Target, an Arm DNA-binding domain-containing protein from Pseudomonadota: MNKLNARKVVTIKTPGYHSDGGGLYLQVSPTLSKSWIFKFVRNKKATEIGLGSFVDISLEVAREQASEYRKL

Starting antibody Fv: VH: QVQLQQSGAELAKPGASVNLSCKASGYPFLLQPMHWVKQRPGQGLEWIGYIIPLIGRASYNQQFKDKATLTADKSSSTAYMQLSRLTYEDSSVYYCARLVFDRRKNIDALDVWGTGTTVTVSS VL: DVLMTQIPLSLPVSLGDQASISCRSSQNPLDNNVNIEREWYLQKPGQSPKLLIYKVSNRASGVPDRFSGSGSGTDFTLKISRVEAEDLGVYYCFQRSYSGKTFGSGTKLEIK

Co-folded model of the target and the binder:
Amino acid sequence: MNKLNARKVVTIKTPGYHSDGGGLYLQVSPTLSKSWIFKFVRNKKATEIGLGSFVDISLEVAREQASEYRKL
Amino acid sequence: QVQLQQSGAELAKPGASVNLSCKASGYPFLLQPMHWVKQRPGQGLEWIGYIIPLIGRASYNQQFKDKATLTADKSSSTAYMQLSRLTYEDSSVYYCARLVFDRRKNIDALDVWGTGTTVTVSS
Amino acid sequence: DVLMTQIPLSLPVSLGDQASISCRSSQNPLDNNVNIEREWYLQKPGQSPKLLIYKVSNRASGVPDRFSGSGSGTDFTLKISRVEAEDLGVYYCFQRSYSGKTFGSGTKLEIK
């Protein structure tokens, strides 16, 4: 868990999913916009949900959201 | 249908506090931030902050950090803003607005606004 | 904090005119422009603001195609190809970024 840090999140420019661990990912789009994704398994099916854009949601807040989702 | 129902007008004295409410319906309240915006009479819009109801975490415009306190009640799908130590400059209309973030629709914006709550600070 | 310069402050028009409203952010392009969201809102007299444009150029649901948004660098623009009576009101640009969220000062679109 906690593989990312605040500096890295701001500076990453490689498109794709970047794991923080525990199902939390930073998604970097081909146009380099950034959003938070939480991946989990429900009913034997891999599922992902968007937690919000990096413009609004910091790493610390995204981790807090992911922690609440893991409890559900 | 997404709706944001705001509480009624408030009249308060300088130095007092008021609580404004914004009841949400028609969408998953816990999952989407609720923003608050101030508008003084005849003036433009000022962003106050937002709350994430799922975790109870708020983020504030620095100018409002000592003025506004944002909370949410998960069971009633209601967001609250407390304004403290009121002055005449706090007399304004206050809006709540939902931020929608939907990856499939490629939307990320304040798409639904409440009707506003007028706060009047008067001696 | 980010400063937003919105011009003009008042825009008198005749019905059927084209209208153009501009915003410029003080935010440095090295502040990772790809992590900035830019939107336009319209507030008609006596009403709450309504979303017009999000992600620089996308029209919100129900917004006529005479509205268009564009942007480059720190500048972004709203254009109305043929102003109608229902378009009158105050237009606000809005920028959301990691470092702050700021409305422009507003542009009042009104009849000459």

The site spans the target's strands around Ile37 and Gly50, a loop from Phe54 to Ile57, and a helix bearing Glu64, Glu68 and Tyr69. Binder residues are marked heavy or light and numbered sequentially along each chain; unmarked residues belong to the target. Every structure, gain, loss and neutral effect described here is a computational estimate, not a measurement.

## Design 1

What follows from heavy Arg57→Thr, light Asn33→Ala and light Asn35→Tyr?

Result: The set is predicted to be neutral, so the starting design stays. Heavy Thr57 replaces salt bridges to target Glu60 and Glu64 with a hydrogen bond to Glu64. Light Tyr35 rests on Ser33 instead of Lys34 and Phe54, while light Ala33 only grazes the target.

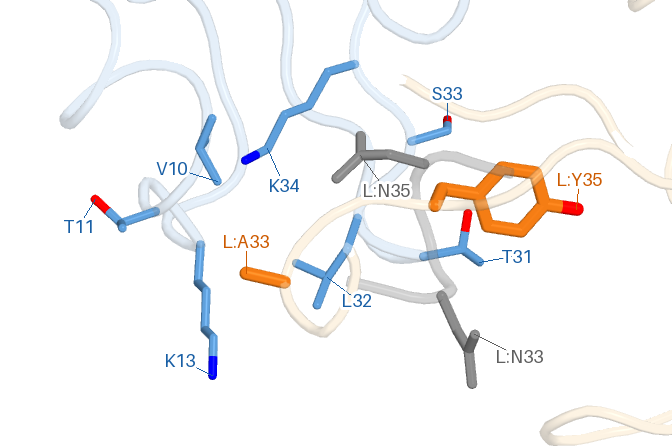
Light Asn35→Tyr and Asn33→Ala near target Ser33 and Lys34, with old side chains gray, new ones orange and target residues blue. These views use one predicted model apiece and draw its polar contacts as dashes; the discussion ignores those that don't recur across predictions.

## Design 2

How do heavy Leu31→Arg, Arg57→Lys and Asp108→His fare?

Result: They are expected to hurt. Heavy Lys57 keeps both salt bridges and heavy His108 meets Ser53, but heavy Arg31 largely loses the packing against Tyr69. The pose shifts, and the light chain loses its hydrogen bonds to the Val55 backbone, which may contribute.

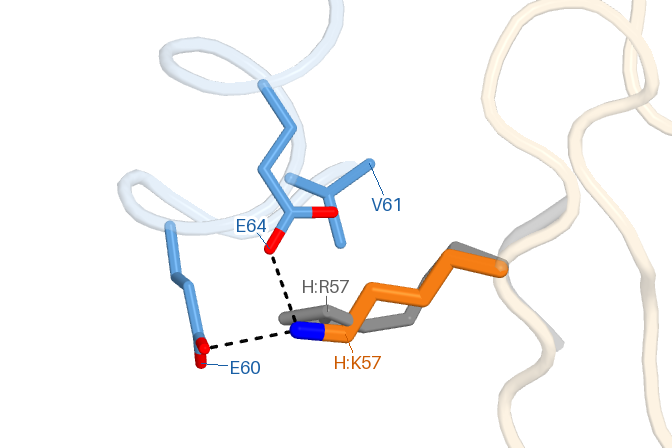
Heavy Arg57→Lys beside target Glu60, Val61 and Glu64.

## Design 3

What does heavy Leu31→Met do alone?

Result: It is predicted to be beneficial and gives the best design so far. Both side chains lie against target Tyr69. Flexible methionine may fit the ring better, though the contacts show no clear difference.

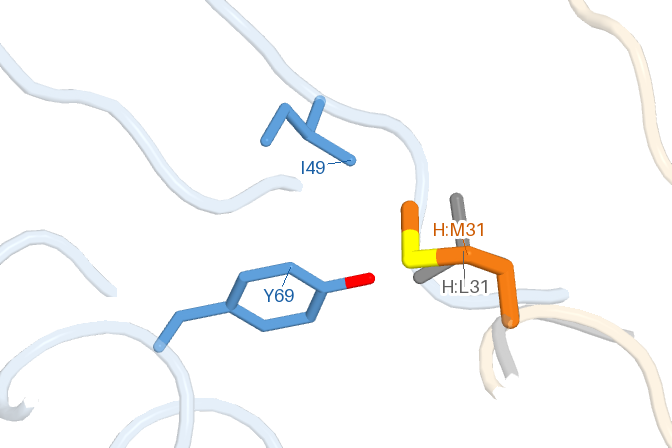
Heavy Leu31→Met with target Ile49 and Tyr69.

## Design 4

What about heavy Tyr50→His, heavy Asp108→Gly and light Tyr98→Trp?

Result: The combination is predicted to be deleterious. Heavy Gly108 removes a negative charge near target Asp56, but heavy His50 loses the hydrogen bond to that residue's backbone. Light Trp98 keeps Phe54 while letting go of Val55. These losses may outweigh the relief from repulsion.

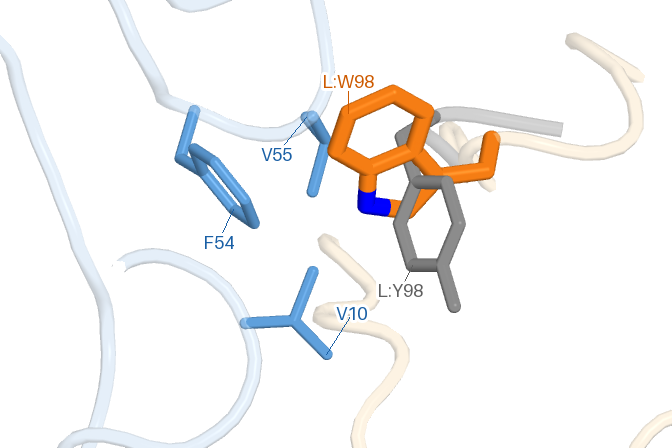
Light Tyr98→Trp near target Phe54 and Val55.

## Design 5

How does the binder respond to heavy Arg57→Glu, heavy Arg103→Pro and light Lys101→Arg?

Result: These are predicted to be severely damaging. Heavy Glu57 puts a negative charge beside target Glu64, plausibly turning attraction into repulsion. Heavy Pro103 gives up bonds to Tyr17, Gln27 and Glu48, whereas light Arg101 preserves lysine's contacts.

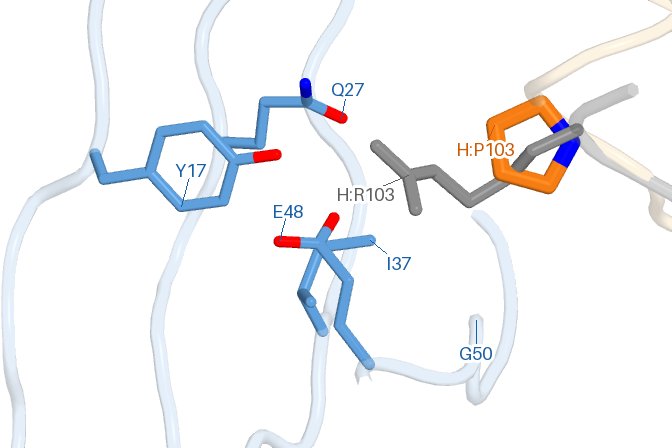
Heavy Arg103→Pro among target Tyr17, Gln27, Ile37 and Glu48.

## Design 6

What happens with light Arg96→Tyr, Tyr98→Trp and Lys101→Ile?

Result: They are expected to hurt greatly. Both salt bridges to target Asp56 disappear, along with the hydrogen bonds to the Val55 backbone. The new aromatic rings still lie against the loop, but apparently cannot replace that polar grip.

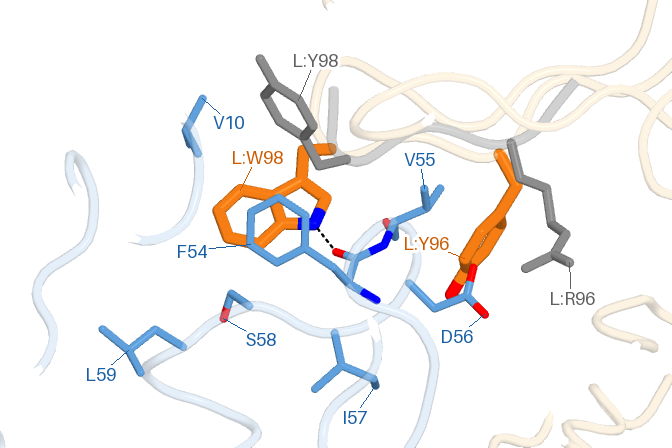
Light Tyr98→Trp and Arg96→Tyr by target Phe54, Val55 and Asp56.

## Design 7

Do heavy Ile55→Leu, heavy Arg103→Lys and light Arg96→Gly make a difference?

Result: The predicted effect is deleterious. Heavy Leu55 keeps the same helix contacts, but heavy Lys103 loses Tyr17 and Glu48, and light Gly96 cannot pair with Asp56. The missing polar interactions are a likely cost.

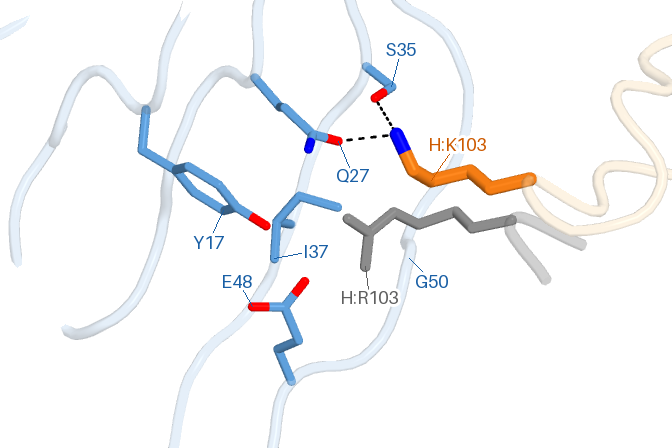
Heavy Arg103→Lys with target Tyr17, Gln27, Ile37 and Glu48.

## Design 8

What comes of heavy Ile52→Tyr, Leu54→Ile and Phe101→Trp?

Result: The set is predicted to be highly damaging. Heavy Tyr52 adds hydrogen bonds to Gln65 and the Leu51 backbone, the other two keep their partners, and heavy Arg103 loses its bond to Tyr17. The contacts do not explain so large a drop, though the bigger rings may fit poorly.

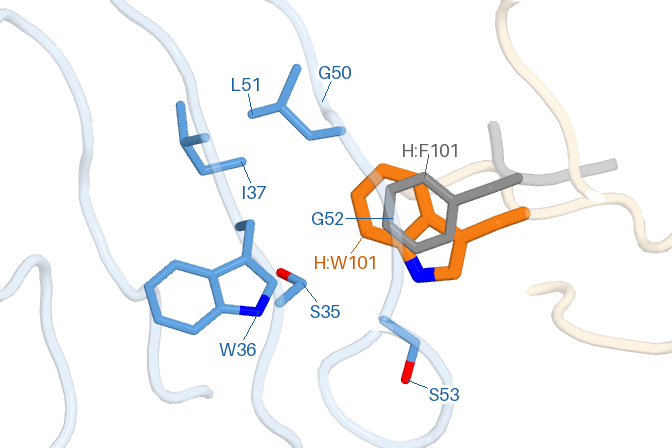
Heavy Phe101→Trp against target Ser35, Gly50, Gly52 and Ser53.

## Design 9

How do heavy Tyr50→Phe, heavy Asp108→Asn and light Tyr98→Pro compare with the best design so far?

Result: Together they are predicted to be advantageous, and all are carried forward. Heavy Phe50 and light Pro98 forfeit hydrogen bonds to the loop's backbone, and light Lys101 loses its salt bridge, but proline still sits against Phe54 and Val55. Heavy Asn108 removes a like charge beside Asp56, which may more than compensate.

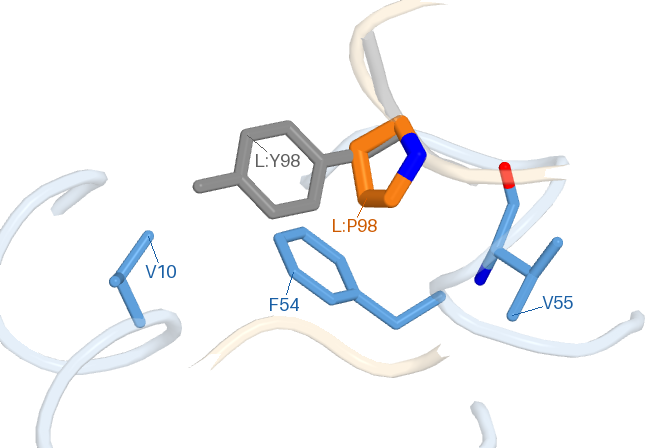
Light Tyr98→Pro beside target Phe54 and Val55.

## Design 10

Does heavy Asn108→Ser matter?

Result: It is predicted to be neutral and is not kept. Both uncharged side chains only brush target Ser53 and Asp56. Light Lys101 regains its salt bridge to Asp56 without evident benefit.

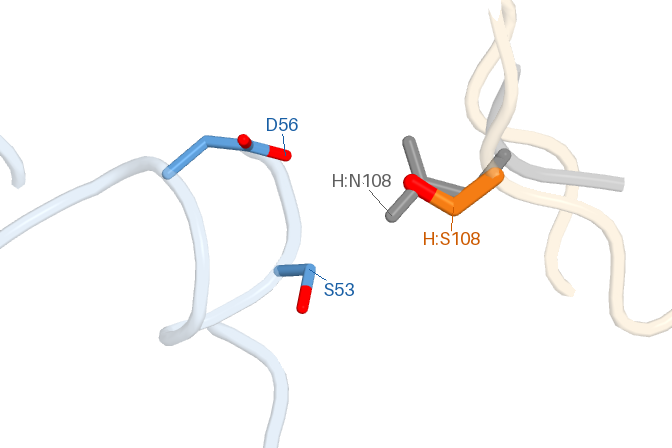
Heavy Asn108→Ser near target Ser53 and Asp56.

## Design 11

What if heavy Ile52→Met and Phe101→Trp accompany heavy Asn108→Ser?

Result: This is expected to hurt. Heavy Met52 gains contact with Gln65 as heavy Leu54 loses it, and heavy Trp101 loses Leu51. Since the serine was neutral alone, suspicion falls on the other two substitutions.

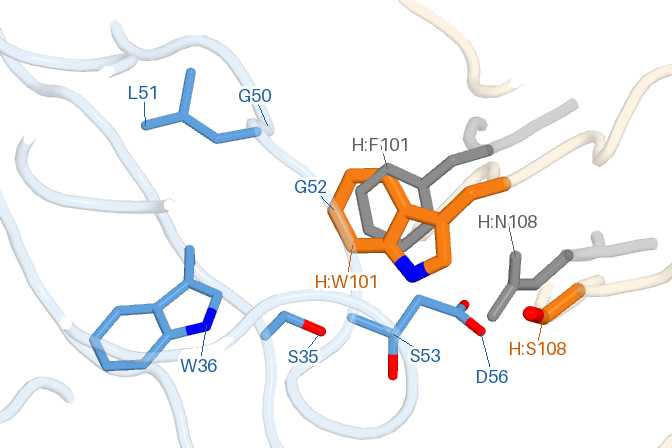
Heavy Phe101→Trp and Asn108→Ser with target Gly50 through Ser53 and Asp56.

## Design 12

Where do heavy Phe101→Val, heavy Arg103→Tyr and light Arg96→Gly lead?

Result: They are predicted to be deleterious. Heavy Val101 reaches only Gly52 of the broad patch that phenylalanine covered, and heavy Tyr103 trades the Glu48 salt bridge for a hydrogen bond and packing. Light Gly96 loses the Asp56 salt bridge as neighboring loop contacts lapse, suggesting a looser hold on both strands and loop.

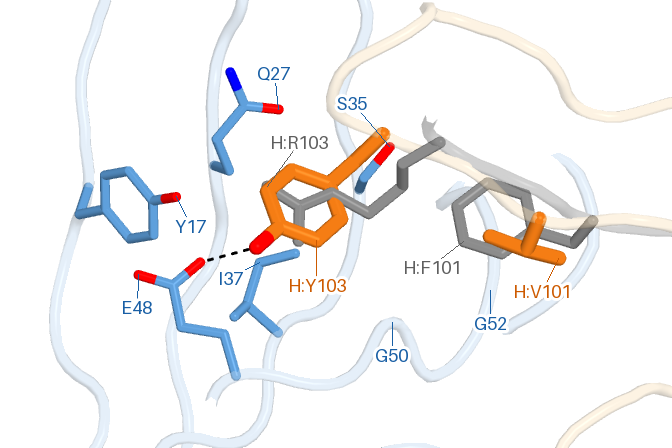
Heavy Arg103→Tyr and Phe101→Val by target Ile37, Glu48 and Gly52.

## Design 13

What is the effect of heavy Arg104→Asp?

Result: The charge reversal is predicted to be tolerated, without a gain, and is not adopted. Neither side chain makes lasting contact with the target, which probably explains the indifference.

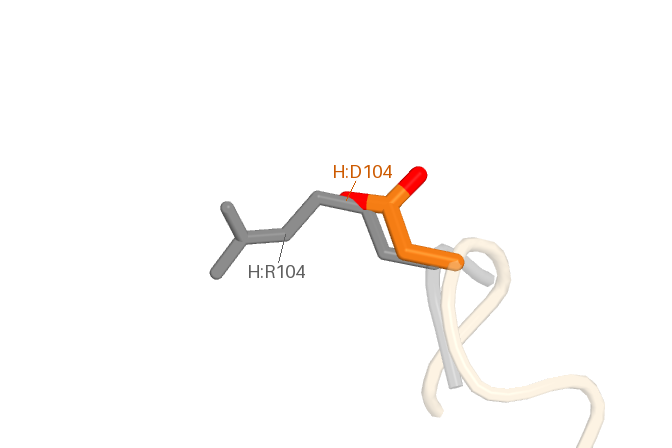
Heavy Arg104→Asp, with no target residue close enough to show.

## Design 14

And light Asn33→Arg?

Result: It is expected neither to help nor to hurt, so the best design so far stands. Asparagine only skims target Val10 and Lys13, and arginine finds no steady partner, so little seems at stake.

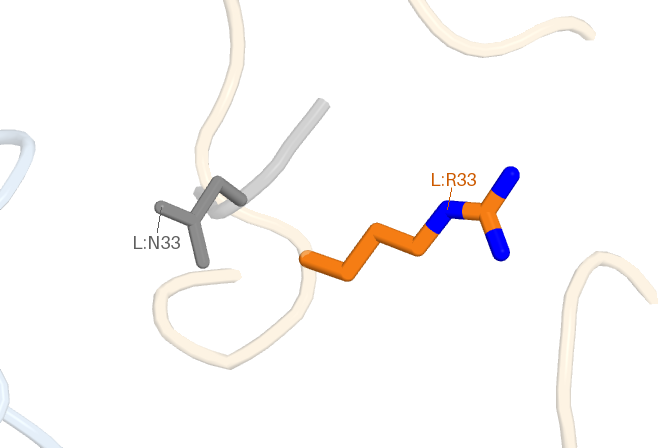
Light Asn33→Arg, with the old binder overlaid on the new pose and no target residue in range.

## Design 15

How do heavy Phe50→Trp, heavy Leu54→Ile and light Ser97→Asn perform?

Result: The prediction is neutral, and none is kept. Heavy Trp50 takes over target Ile57 from heavy Ile52, which picks up the Gln65 contact that heavy Ile54 drops. These exchanges may cancel. Light Asn97, like serine, scarcely reaches Val55.

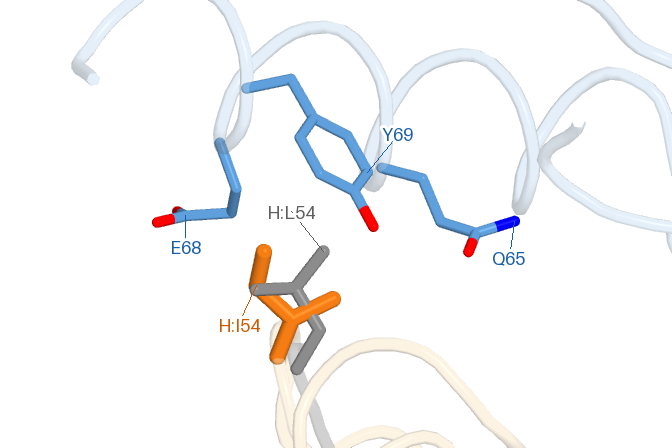
Heavy Leu54→Ile beside target Gln65, Glu68 and Tyr69.

## Design 16

What do heavy Phe101→Leu, heavy Arg103→Leu and light Pro98→Lys bring?

Result: They are predicted to be tolerated, leaving the best design so far unchanged. Heavy Leu101 covers less surface, while light Lys98 hydrogen-bonds to the Phe54 backbone. Heavy Leu103 gives up arginine's polar bonds and lies across Ile37 and Glu48 through Gly50, suggesting that nonpolar packing can serve here.

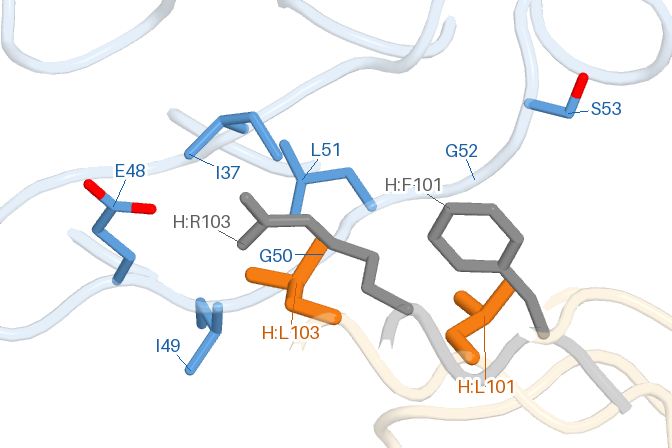
Heavy Arg103→Leu and Phe101→Leu along target Ile37 and Glu48 through Ser53.

## Design 17

What happens with heavy Ile52→Leu, Leu99→Asn and Arg103→Pro?

Result: The set is expected to help and becomes the best design so far. Heavy Leu52 keeps Ile57, heavy Asn99 remains at the fringe of Asp56, and heavy Pro103 settles against Ile37 and Gly50. Elsewhere, heavy Met31 gains Ile49, heavy Phe50 meets Asp56, and heavy Lys74 pairs with Glu68, though heavy Arg57 loses Glu60.

No substitution can be credited alone. Because the same proline appears in design 5, that loss may owe more to heavy Glu57.

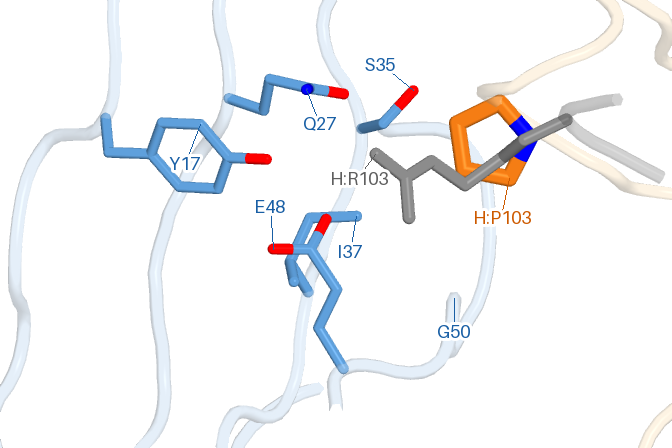
Heavy Arg103→Pro near target Ile37, Glu48 and Gly50.

## Design 18

How does heavy Asn108→Arg fare?

Result: It is predicted to be damaging. Arginine exchanges the hydrogen bond that asparagine now makes to target Asp56 for bonds to Ser35, Ser53 and the Lys34 backbone. The contacts alone do not explain the decline; a long, charged side chain may be costly to accommodate here.

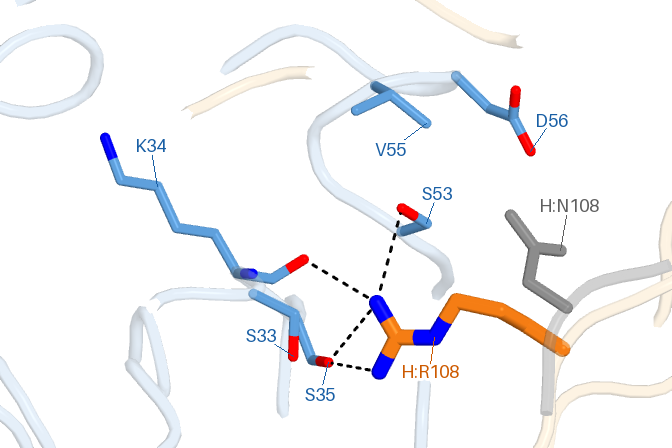
Heavy Asn108→Arg among target Lys34, Ser35, Ser53 and Asp56.

## The overall best design

Design 17 is the overall best, predicted to be far better than the start. It carries heavy Leu31→Met, Tyr50→Phe, Ile52→Leu, Leu99→Asn, Arg103→Pro and Asp108→Asn, plus light Tyr98→Pro.

Final sequence: VH: QVQLQQSGAELAKPGASVNLSCKASGYPFLMQPMHWVKQRPGQGLEWIGFILPLIGRASYNQQFKDKATLTADKSSSTAYMQLSRLTYEDSSVYYCARNVFDPRKNINALDVWGTGTTVTVSS VL: DVLMTQIPLSLPVSLGDQASISCRSSQNPLDNNVNIEREWYLQKPGQSPKLLIYKVSNRASGVPDRFSGSGSGTDFTLKISRVEAEDLGVYYCFQRSPSGKTFGSGTKLEIK

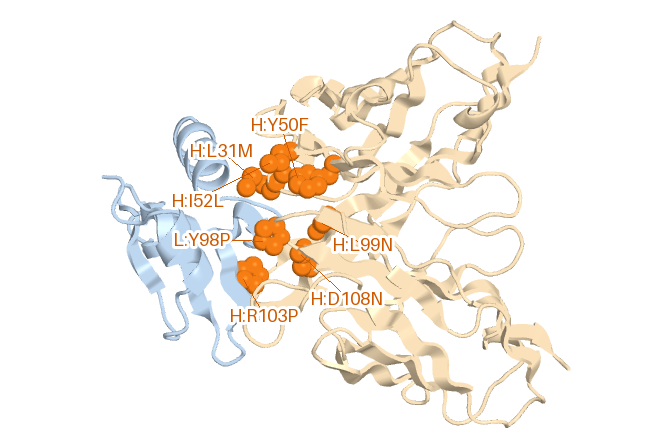
The final complex, with the target pale blue, the binder pale orange and side chains that differ from the start as orange spheres.

## What the predictions favor

At the target's loop, the predictions favor positive charges at light 96 and 101 facing Asp56, with packing against Phe54 and Val55 from light 98. Nearby, heavy 108 suits a small, uncharged polar residue such as asparagine or serine.

Across the strands, they favor phenylalanine at heavy 101, where target Gly50 and Gly52 leave room for a flat ring. Heavy 103 can use proline or leucine against Ile37 and needs no salt bridge. Toward the helix, they favor methionine at heavy 31 and aliphatic side chains at heavy 52, 54 and 55, with heavy Arg57 and Lys74 meeting the glutamates.

The things to avoid, inferred mostly from combined substitutions, are acidic residues facing Asp56 or Glu64, removal of light Arg96, tryptophan at heavy 101 and bulky residues at heavy 108. Extra hydrogen bonds alone do not ensure better predicted binding.